The target is myosin-2 essential light chain isoform X2 from Malacalcyonacea, a group of soft corals, and the sequence used may be just one domain of it. The site is a mostly helical surface, largely in the C-terminal half, where nonpolar side chains lie among charged ones and short loops.

Target sequence: MGDLSDKELTLCKDVFSLYDTTGSDKIALSSMGEALRAMRTNPTEADIQKITKDFKTNEISFDQFLPVYSSLKQHQDQLGHKGTPEGIIECFRHFDRDLNGVVSSGELRNLLTTLGEKLSDEEFDSLTSGYINNKGEVSYEDFVRGVMEM

The starting design is a 72-residue minibinder with two helices: SDDDDEAEQEELIRQLAALQVAYRKALKIKRRAEAAGDEEEAEKIQKRIDKLRRLIRIFLVRLFRVIARRRR

Folding the sequences together gives this model.
């Protein structure tokens, strides 16, 4: 079974499927490293070579991919590897309609305080204090880097 | 505890990084399906894109709640 949550299993399958260019529920063995890195497991090239030597074909199925991912994730969890702000900055770029590196403070508040799970206005004000310029805009790169370094 | 919050923050960051990669890849697949005139595949991948966008928003809020909690 493994120690993956239902949400994580679903994410893993979604990412795997994006590398499955033929729709056959298999990916090229040469794509395994890219798919594992898309799941942020950070295997070395030696890790990839060691893992891939056990497979006798040019392709692997999801059933073969999943235990590899689970093992690498468990190993990284034991090491306490930190994520980086770059992935989060890229998420904000999705919401940057003008692609200019900023979002208005009102748009950021709407994103973080009004849907489903949400920040309180007090939490929002605390986090954004010092990141809103005189035009009412937030550089999300500066914001993300600043709050994640704390 | 601070250790539990730090681990939760790191897990959320990893999950968001994976989601944004999947979102960008899904956009590329949709563009390919549209260029090929495969409207059924384009609609199928659009449903996945919508799910990924929704997950990204949920996990962003969760991340910033953990960050806010760690600041008090």
């Amino acid at each position: 079974m493994g120690d993956l949550s239902d949400k994580e299993l679903t994410l893993c399958k979604d990412v795997f499927s994006l590398y499955d260019t033929t729709g056959s529920d298999k990916i090229a063995l040469s794509s395994m490293g890219e798919a594992l890195r898309a799941m942020r497991t950070n295997p070395t090239e030696a890790d990839i070579q060691k893992i891939t030597k056990d497979f006798k074909t040019n392709e692997i199925s999801f059933d073969q991919f999943l235990p590899v991912y689970s093992s690498l994730k468990q190993h990284q969890d034991q090491l306490g590897h930190k994520g980086t702000p770059e992935g989060i900055i890229e998420c904000f770029r999705h919401f940057d309609r003008d692609l200019n590196g900023v979002v208005s403070s009102g748009e950021l508040r709407n994103l973080l305080t009004t849907l489903g799970e949400k920040l309180s206005d007090e939490e929002f004000d605390s986090l954004t204090s010092g990141y809103i310029n005189n035009k009412g805009e937030v550089s999300y790169e500066d914001f993300v880097r600043g709050v994640m370094e704390m | 505890s601070d250790d539990d919050d730090e681990a939760e923050q790191e897990e959320l960051i990893r999950q968001l990084a994976a989601l944004q990669v999947a979102y960008r890849k899904a956009l590329k697949i949709k563009r390919r399906a549209e260029a090929a005139g495969d409207e059924e595949e384009a609609e199928k991948i659009q449903k996945r894109i919508d799910k990924l966008r929704r997950l990204i928003r949920i996990f962003l809020v969760r991340l910033f709640r953990v960050i806010a909690r760690r600041r008090r």

All structures and outcomes here come from computer modelling, and none has been tested in the laboratory. Each variant is built from, and compared with, the incumbent, the best design so far. Changes always refer to the binder.

What does I13M + L60F do to the starting design?

Prediction: Computed binding goes down. The binder's Ile13, in helix 1, lies against target Gly83, Ile88 and Met148, and its Leu60, in helix 2, against target Cys91. Both replacements are hydrophobic but differently shaped. The model cannot place the variant reliably, so neither can be singled out.

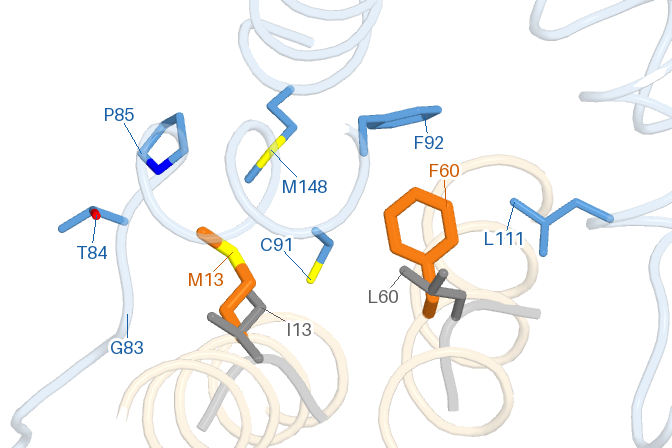
I13M + L60F near target Gly83, Cys91 and Met148, with old side chains gray, new ones orange and target residues blue. Only one of the repeated predictions is pictured each time, with dashes for its possible hydrogen bonds; the text counts only contacts that most of the models share.

How does L60Y + R62L fare?

Prediction: Affinity is predicted to be much lower, and no dependable pose emerges. Tyrosine brings a ring and a hydroxyl to the position beside target Cys91, while leucine cannot keep the salt bridge from binder Arg62 to target Glu117. Crowding, the lost charge or both could be responsible.

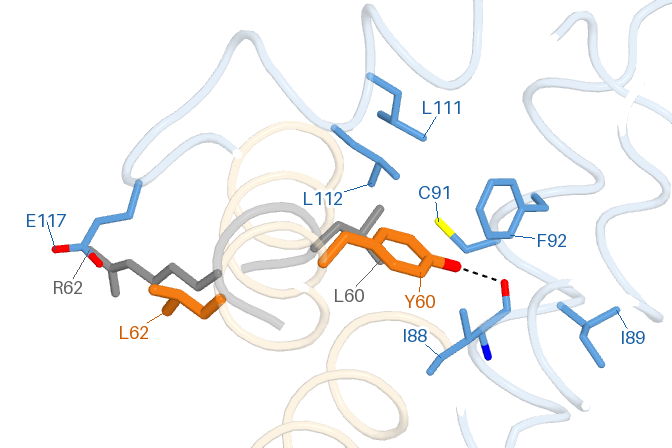
L60Y + R62L near target Cys91, Phe92 and Glu117.

What about E6D + R53Y?

Prediction: Computed binding stays about level, and the incumbent remains. Binder position 6 has no lasting target contact with either acid. In helix 2, Arg53 only grazes target His94, whereas Tyr53 rests on target Phe95. Binder Ile56 loses its own contact with Phe95, so one contact may simply replace another.

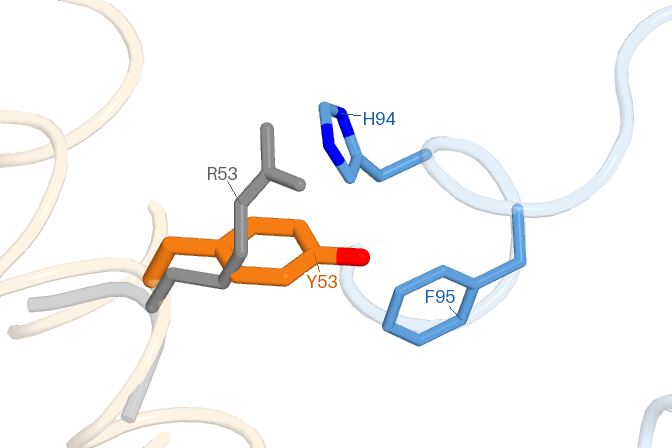
R53Y beside target His94 and Phe95.

What follows from I13N + R53T?

Prediction: The variant is less likely to bind, by the model, and its placement is uncertain. Asparagine puts a polar amide where binder Ile13 meets the nonpolar target Ile88 and Met148, a plausible mismatch. The shorter threonine at 53, near target His94, may also contribute.

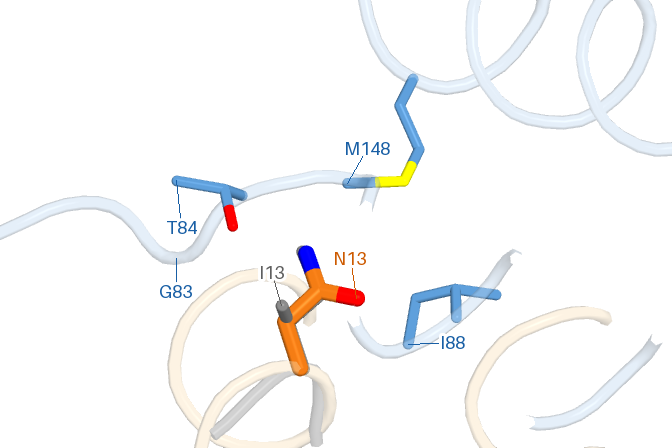
I13N laid onto the earlier design's pose, near target Gly83, Ile88 and Met148.

How does A22K + R48E + L60F compare?

Prediction: Predicted affinity is lower. Binder Ala22 brushes target Val15 and Leu18, and binder Arg48 brushes target Asp14 and Ser17. The changes add a charge at the first spot, reverse one at the second and enlarge the side chain facing target Cys91. Without a trustworthy pose, their effects cannot be separated.

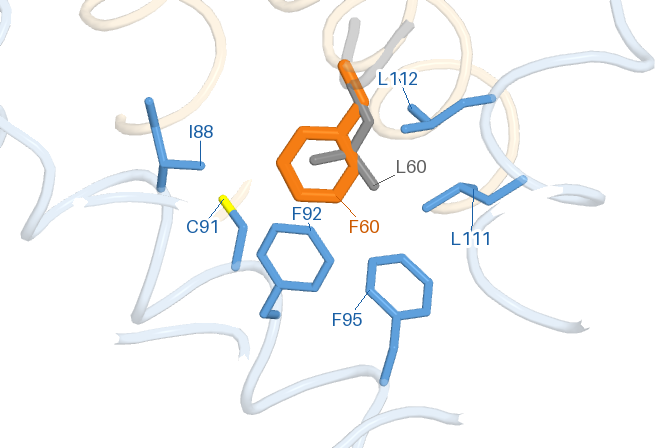
L60F among target Cys91, Phe92, Phe95 and Leu111.

What happens with A26W + L63M?

Prediction: Computed binding falls, and the model settles on no clear arrangement. Binder Ala26, in helix 1, just reaches target Leu18, and tryptophan may be too large there. In helix 2, flexible methionine might fit target Ile88 less snugly than Leu63 does.

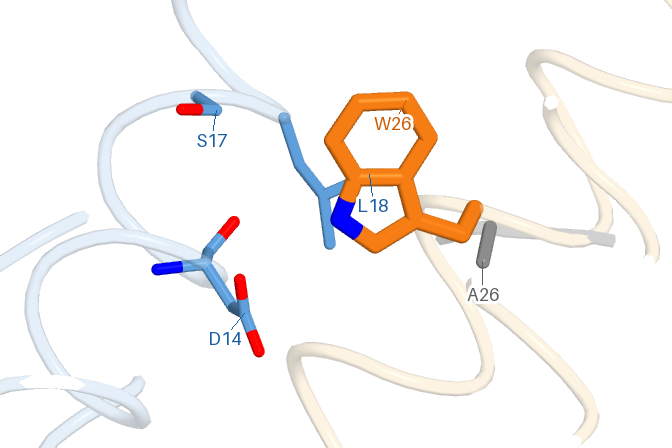
A26W laid onto the earlier design's pose, near target Asp14, Ser17 and Leu18.

Where does V21T + R71Y land?

Prediction: By the model, it is less likely to bind. Binder Val21 sits against target Ala38, and Arg71, at the end of helix 2, lies along target Val147 and Met150. Threonine adds polarity and tyrosine replaces a flexible, charged chain with a ring, but the pose is too uncertain to show which matters.

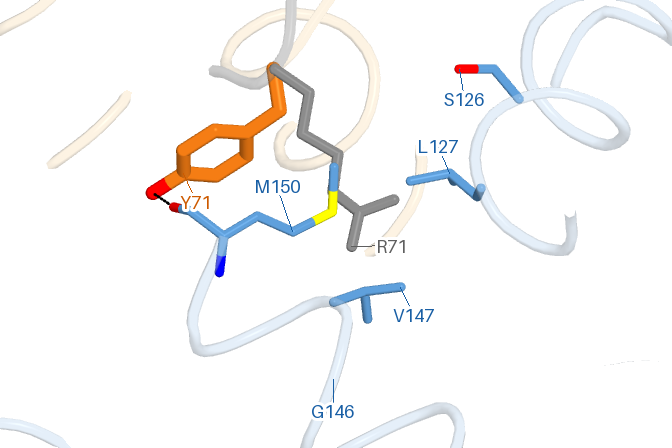
R71Y near target Leu127, Val147 and Met150.

What is the effect of Q20A + R24N?

Prediction: Predicted affinity is much higher, and this variant becomes the incumbent. In helix 1, Gln20 lies against target Glu90 and Cys91, while the smaller Ala20 touches only Glu90. Arg24 hardly reaches Glu90, but Asn24 hydrogen-bonds to both it and target His94.

Less bulk at 20 may let the helix settle where a short amide can make those bonds, though neither change is tested alone. Helix 2 adjusts too: Arg65 gains a salt bridge to target Glu117, Val61 and Arg62 stop packing against that residue, and Leu60 loses contact with target Cys91.

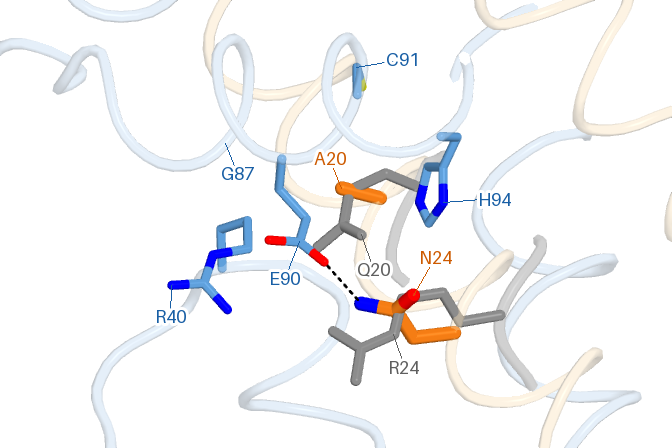
Q20A + R24N beside target Glu90, Cys91 and His94.

What comes of I13M + A17S + Y23A?

Prediction: Computed binding goes up, and all three changes carry forward. In the incumbent, Ile13 touches target Gly83 and Met148; Met13 keeps both and adds Thr84, Pro85 and Ile88, suggesting that its longer chain suits this patch. Ala17 rests on target Arg40, whereas Ser17 skims the target's Lys82 to Thr84 loop and Gly87. Trimming Tyr23 to alanine leaves only a light touch on target His94.

The pose shifts. Binder Arg53 now hydrogen-bonds to His94, and binder Arg57 to target Thr114 and the Asn110 backbone, while binder Glu10 and Glu11 lose contacts with target Lys82, Gly83 and Lys73. I13M also appears in an earlier losing variant, so credit goes to the combination.

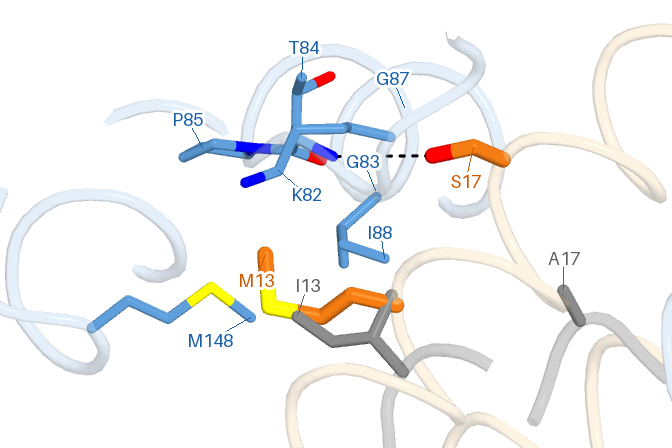
I13M + A17S near target Gly83, Thr84, Pro85, Ile88 and Met148.

How does the model treat E11Q + L60F?

Prediction: Affinity is predicted to be lower. Binder Glu11 has no steady partner, and Gln11 merely grazes target Lys73. Binder Leu60 now touches target Cys91 and Phe92, and Phe60 adds Phe95 and Leu111. Binder Phe64 also gains target Leu112, but Arg57 loses its hydrogen bonds to target Asn110 and Thr114. The ring may gain packing at the cost of nudging helix 2.

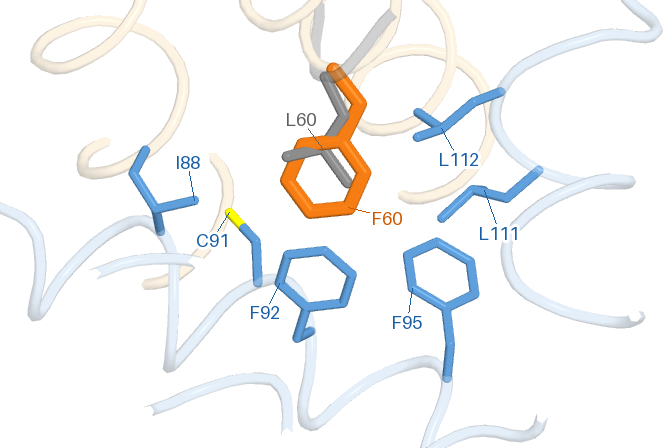
L60F, with the old binder laid onto the new pose, near target Cys91, Phe92, Phe95 and Leu111.

What does E11R + R57Y bring?

Prediction: Computed binding drops. Binder position 11 stays out of steady contact. Arg57 hydrogen-bonds to target Thr114 and the backbone of Asn110 and Leu111, and lies along Leu111 and Leu115; Tyr57 keeps only the packing on Leu111. Losing arginine's several hydrogen-bond donors is the likelier cause, despite a new bond from binder Arg14 to the target His81 backbone.

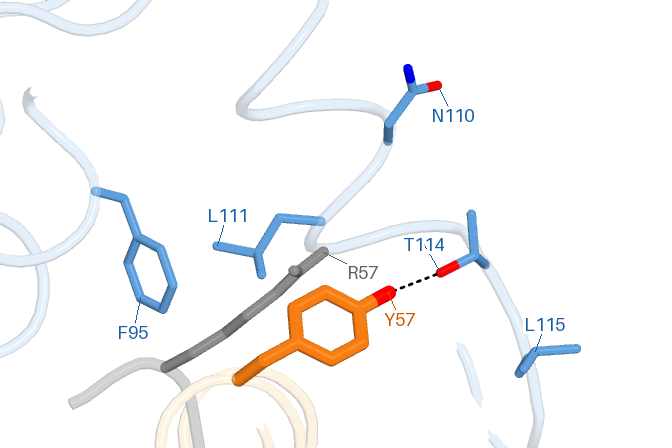
R57Y near target Asn110, Leu111, Thr114 and Leu115.

And L12N + R14N?

Prediction: Predicted affinity is essentially unchanged, so the incumbent stays. Binder position 12 has no regular contact either way. Arg14 skims the target's His81 to Gly83 stretch, while Asn14 lies against Lys82 and hydrogen-bonds to the Gly83 backbone. Binder Ala18 also meets target Arg40, yet these additions bring no clear benefit.

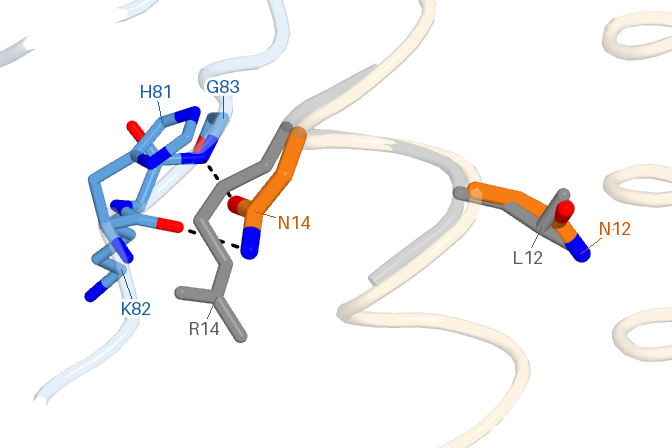
R14N + L12N, with the old binder laid onto the new pose, near target His81, Lys82 and Gly83.

How does E11S + Q15I turn out?

Prediction: It is less likely to bind, by the model. Neither helix 1 position holds a target contact before or after, so the contacts do not explain this. Serine and isoleucine generally favor a helix less than the residues they replace, which might matter.

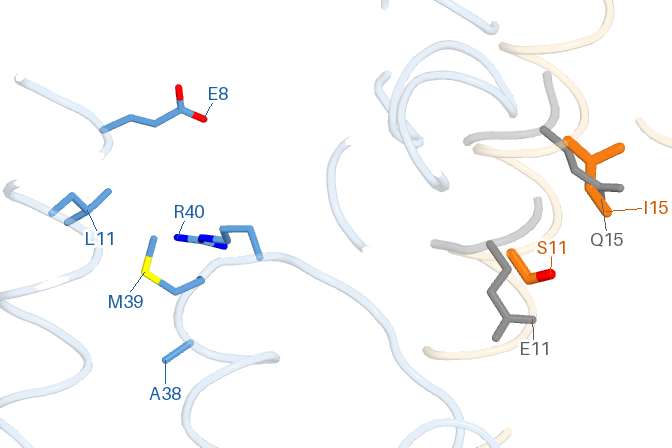
Q15I + E11S, with target Glu8, Leu11, Met39 and Arg40.

What results from L60F + R72E?

Prediction: Computed binding goes down. Binder Phe60 adds target Phe95 to leucine's contacts with Cys91 and Phe92, and binder Arg14 gains contacts with target Arg40 and His81. At the binder's tip, however, Glu72 loses the salt bridge that Arg72 makes with target Glu123. That loss may count, although every variant with a ring at 60 also fares worse, always alongside other changes.

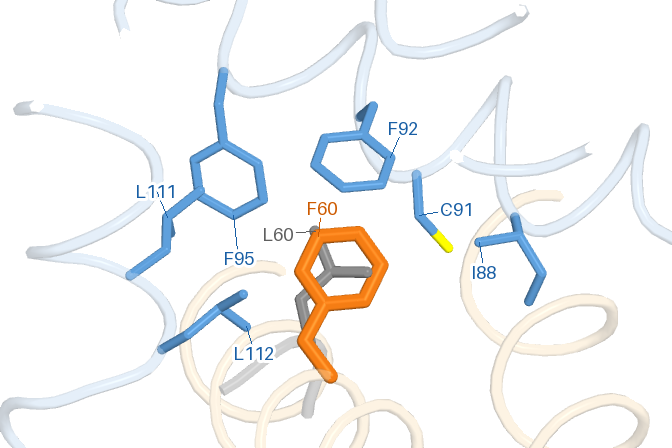
L60F near target Ile88, Cys91, Phe92 and Phe95.

What does the model make of L16D + R65F?

Prediction: Predicted affinity is far lower, with no reliable pose. Binder Leu16 nestles against target Ile88 and Cys91, where a charged aspartate would probably be costly to bury. Binder Arg65 lies along target Glu117 and Leu119, and phenylalanine removes a positive charge beside that acid. Either change could do the damage.

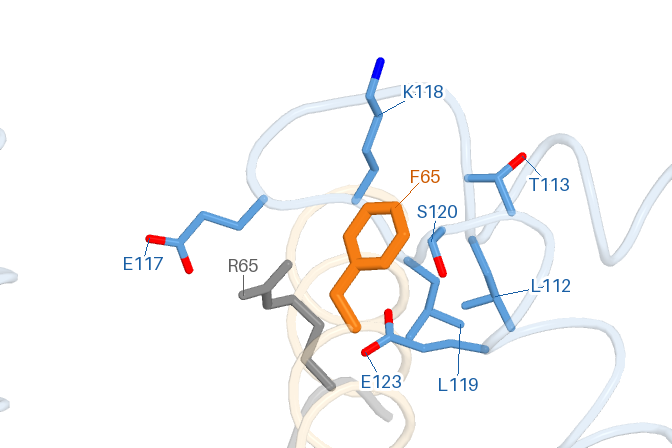
R65F laid onto the earlier design's pose, near target Glu117, Lys118 and Leu119.

How does F59Y + V61I perform?

Prediction: It is more likely to bind, by the model, and becomes the incumbent. Binder position 59 makes no steady target contact with either ring. Binder Val61 touches target Leu112 and Lys118, and Ile61, one carbon larger, also reaches Leu115. Binder Arg53 gains contact with target Phe95. Fuller packing at 61 is the natural explanation, though an indirect effect of Tyr59 remains possible.

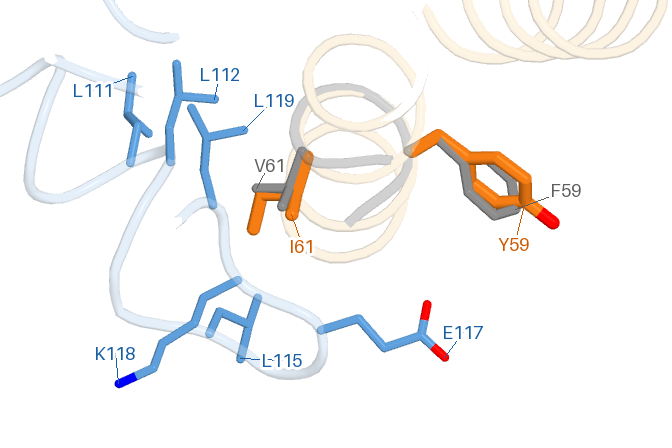
V61I + F59Y, with the old binder laid onto the new pose, near target Leu112, Leu115 and Lys118.

Which design is best overall?

This last incumbent carries I13M + A17S + Q20A + Y23A + R24N + F59Y + V61I. Its predicted affinity is much higher than the starting design's, and its interface is modelled with confidence.

Final sequence: SDDDDEAEQEELMRQLSALAVAANKALKIKRRAEAAGDEEEAEKIQKRIDKLRRLIRIYLIRLFRVIARRRR

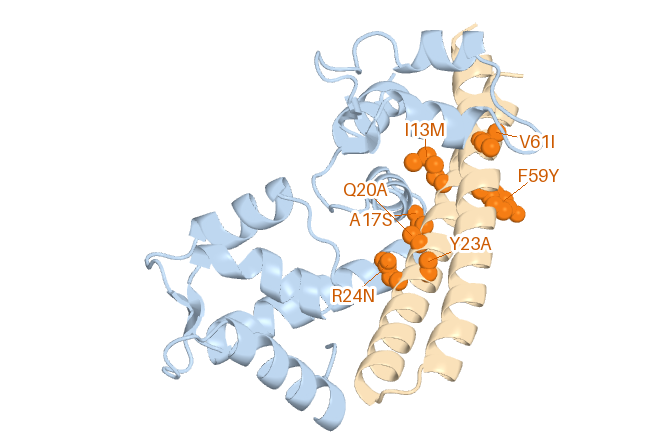
The whole final complex, with the target pale blue, the binder pale orange and side chains that differ from the start as orange spheres.

What does this target want from a binder?

The predictions favor a hydrophobic core on both helices. On helix 1, Met13 and Leu16 meet target Ile88 and its neighbors. On helix 2, Ile56 and Leu60 cover target Cys91, Ile61 reaches target Leu112 and Leu115, and Leu63 and Ile67 meet target Met148. Binder Phe64, never varied, spans target Phe92, Leu119, Leu127, Phe143 and Val147.

Near target Glu90 and His94, they favor small side chains at binder positions 20 and 23 and a short amide at 24. Around the core they favor arginines: binder Arg57 for hydrogen bonds to the target's Asn110, Leu111 and Thr114, Arg62 and Arg65 for target Glu117, and Arg72 for target Glu123.

They argue against polar residues at binder positions 13 and 16, aromatic rings at 60 and the removal of those arginines, although each warning rests on variants with several changes. Extra contacts alone do not ensure better computed binding.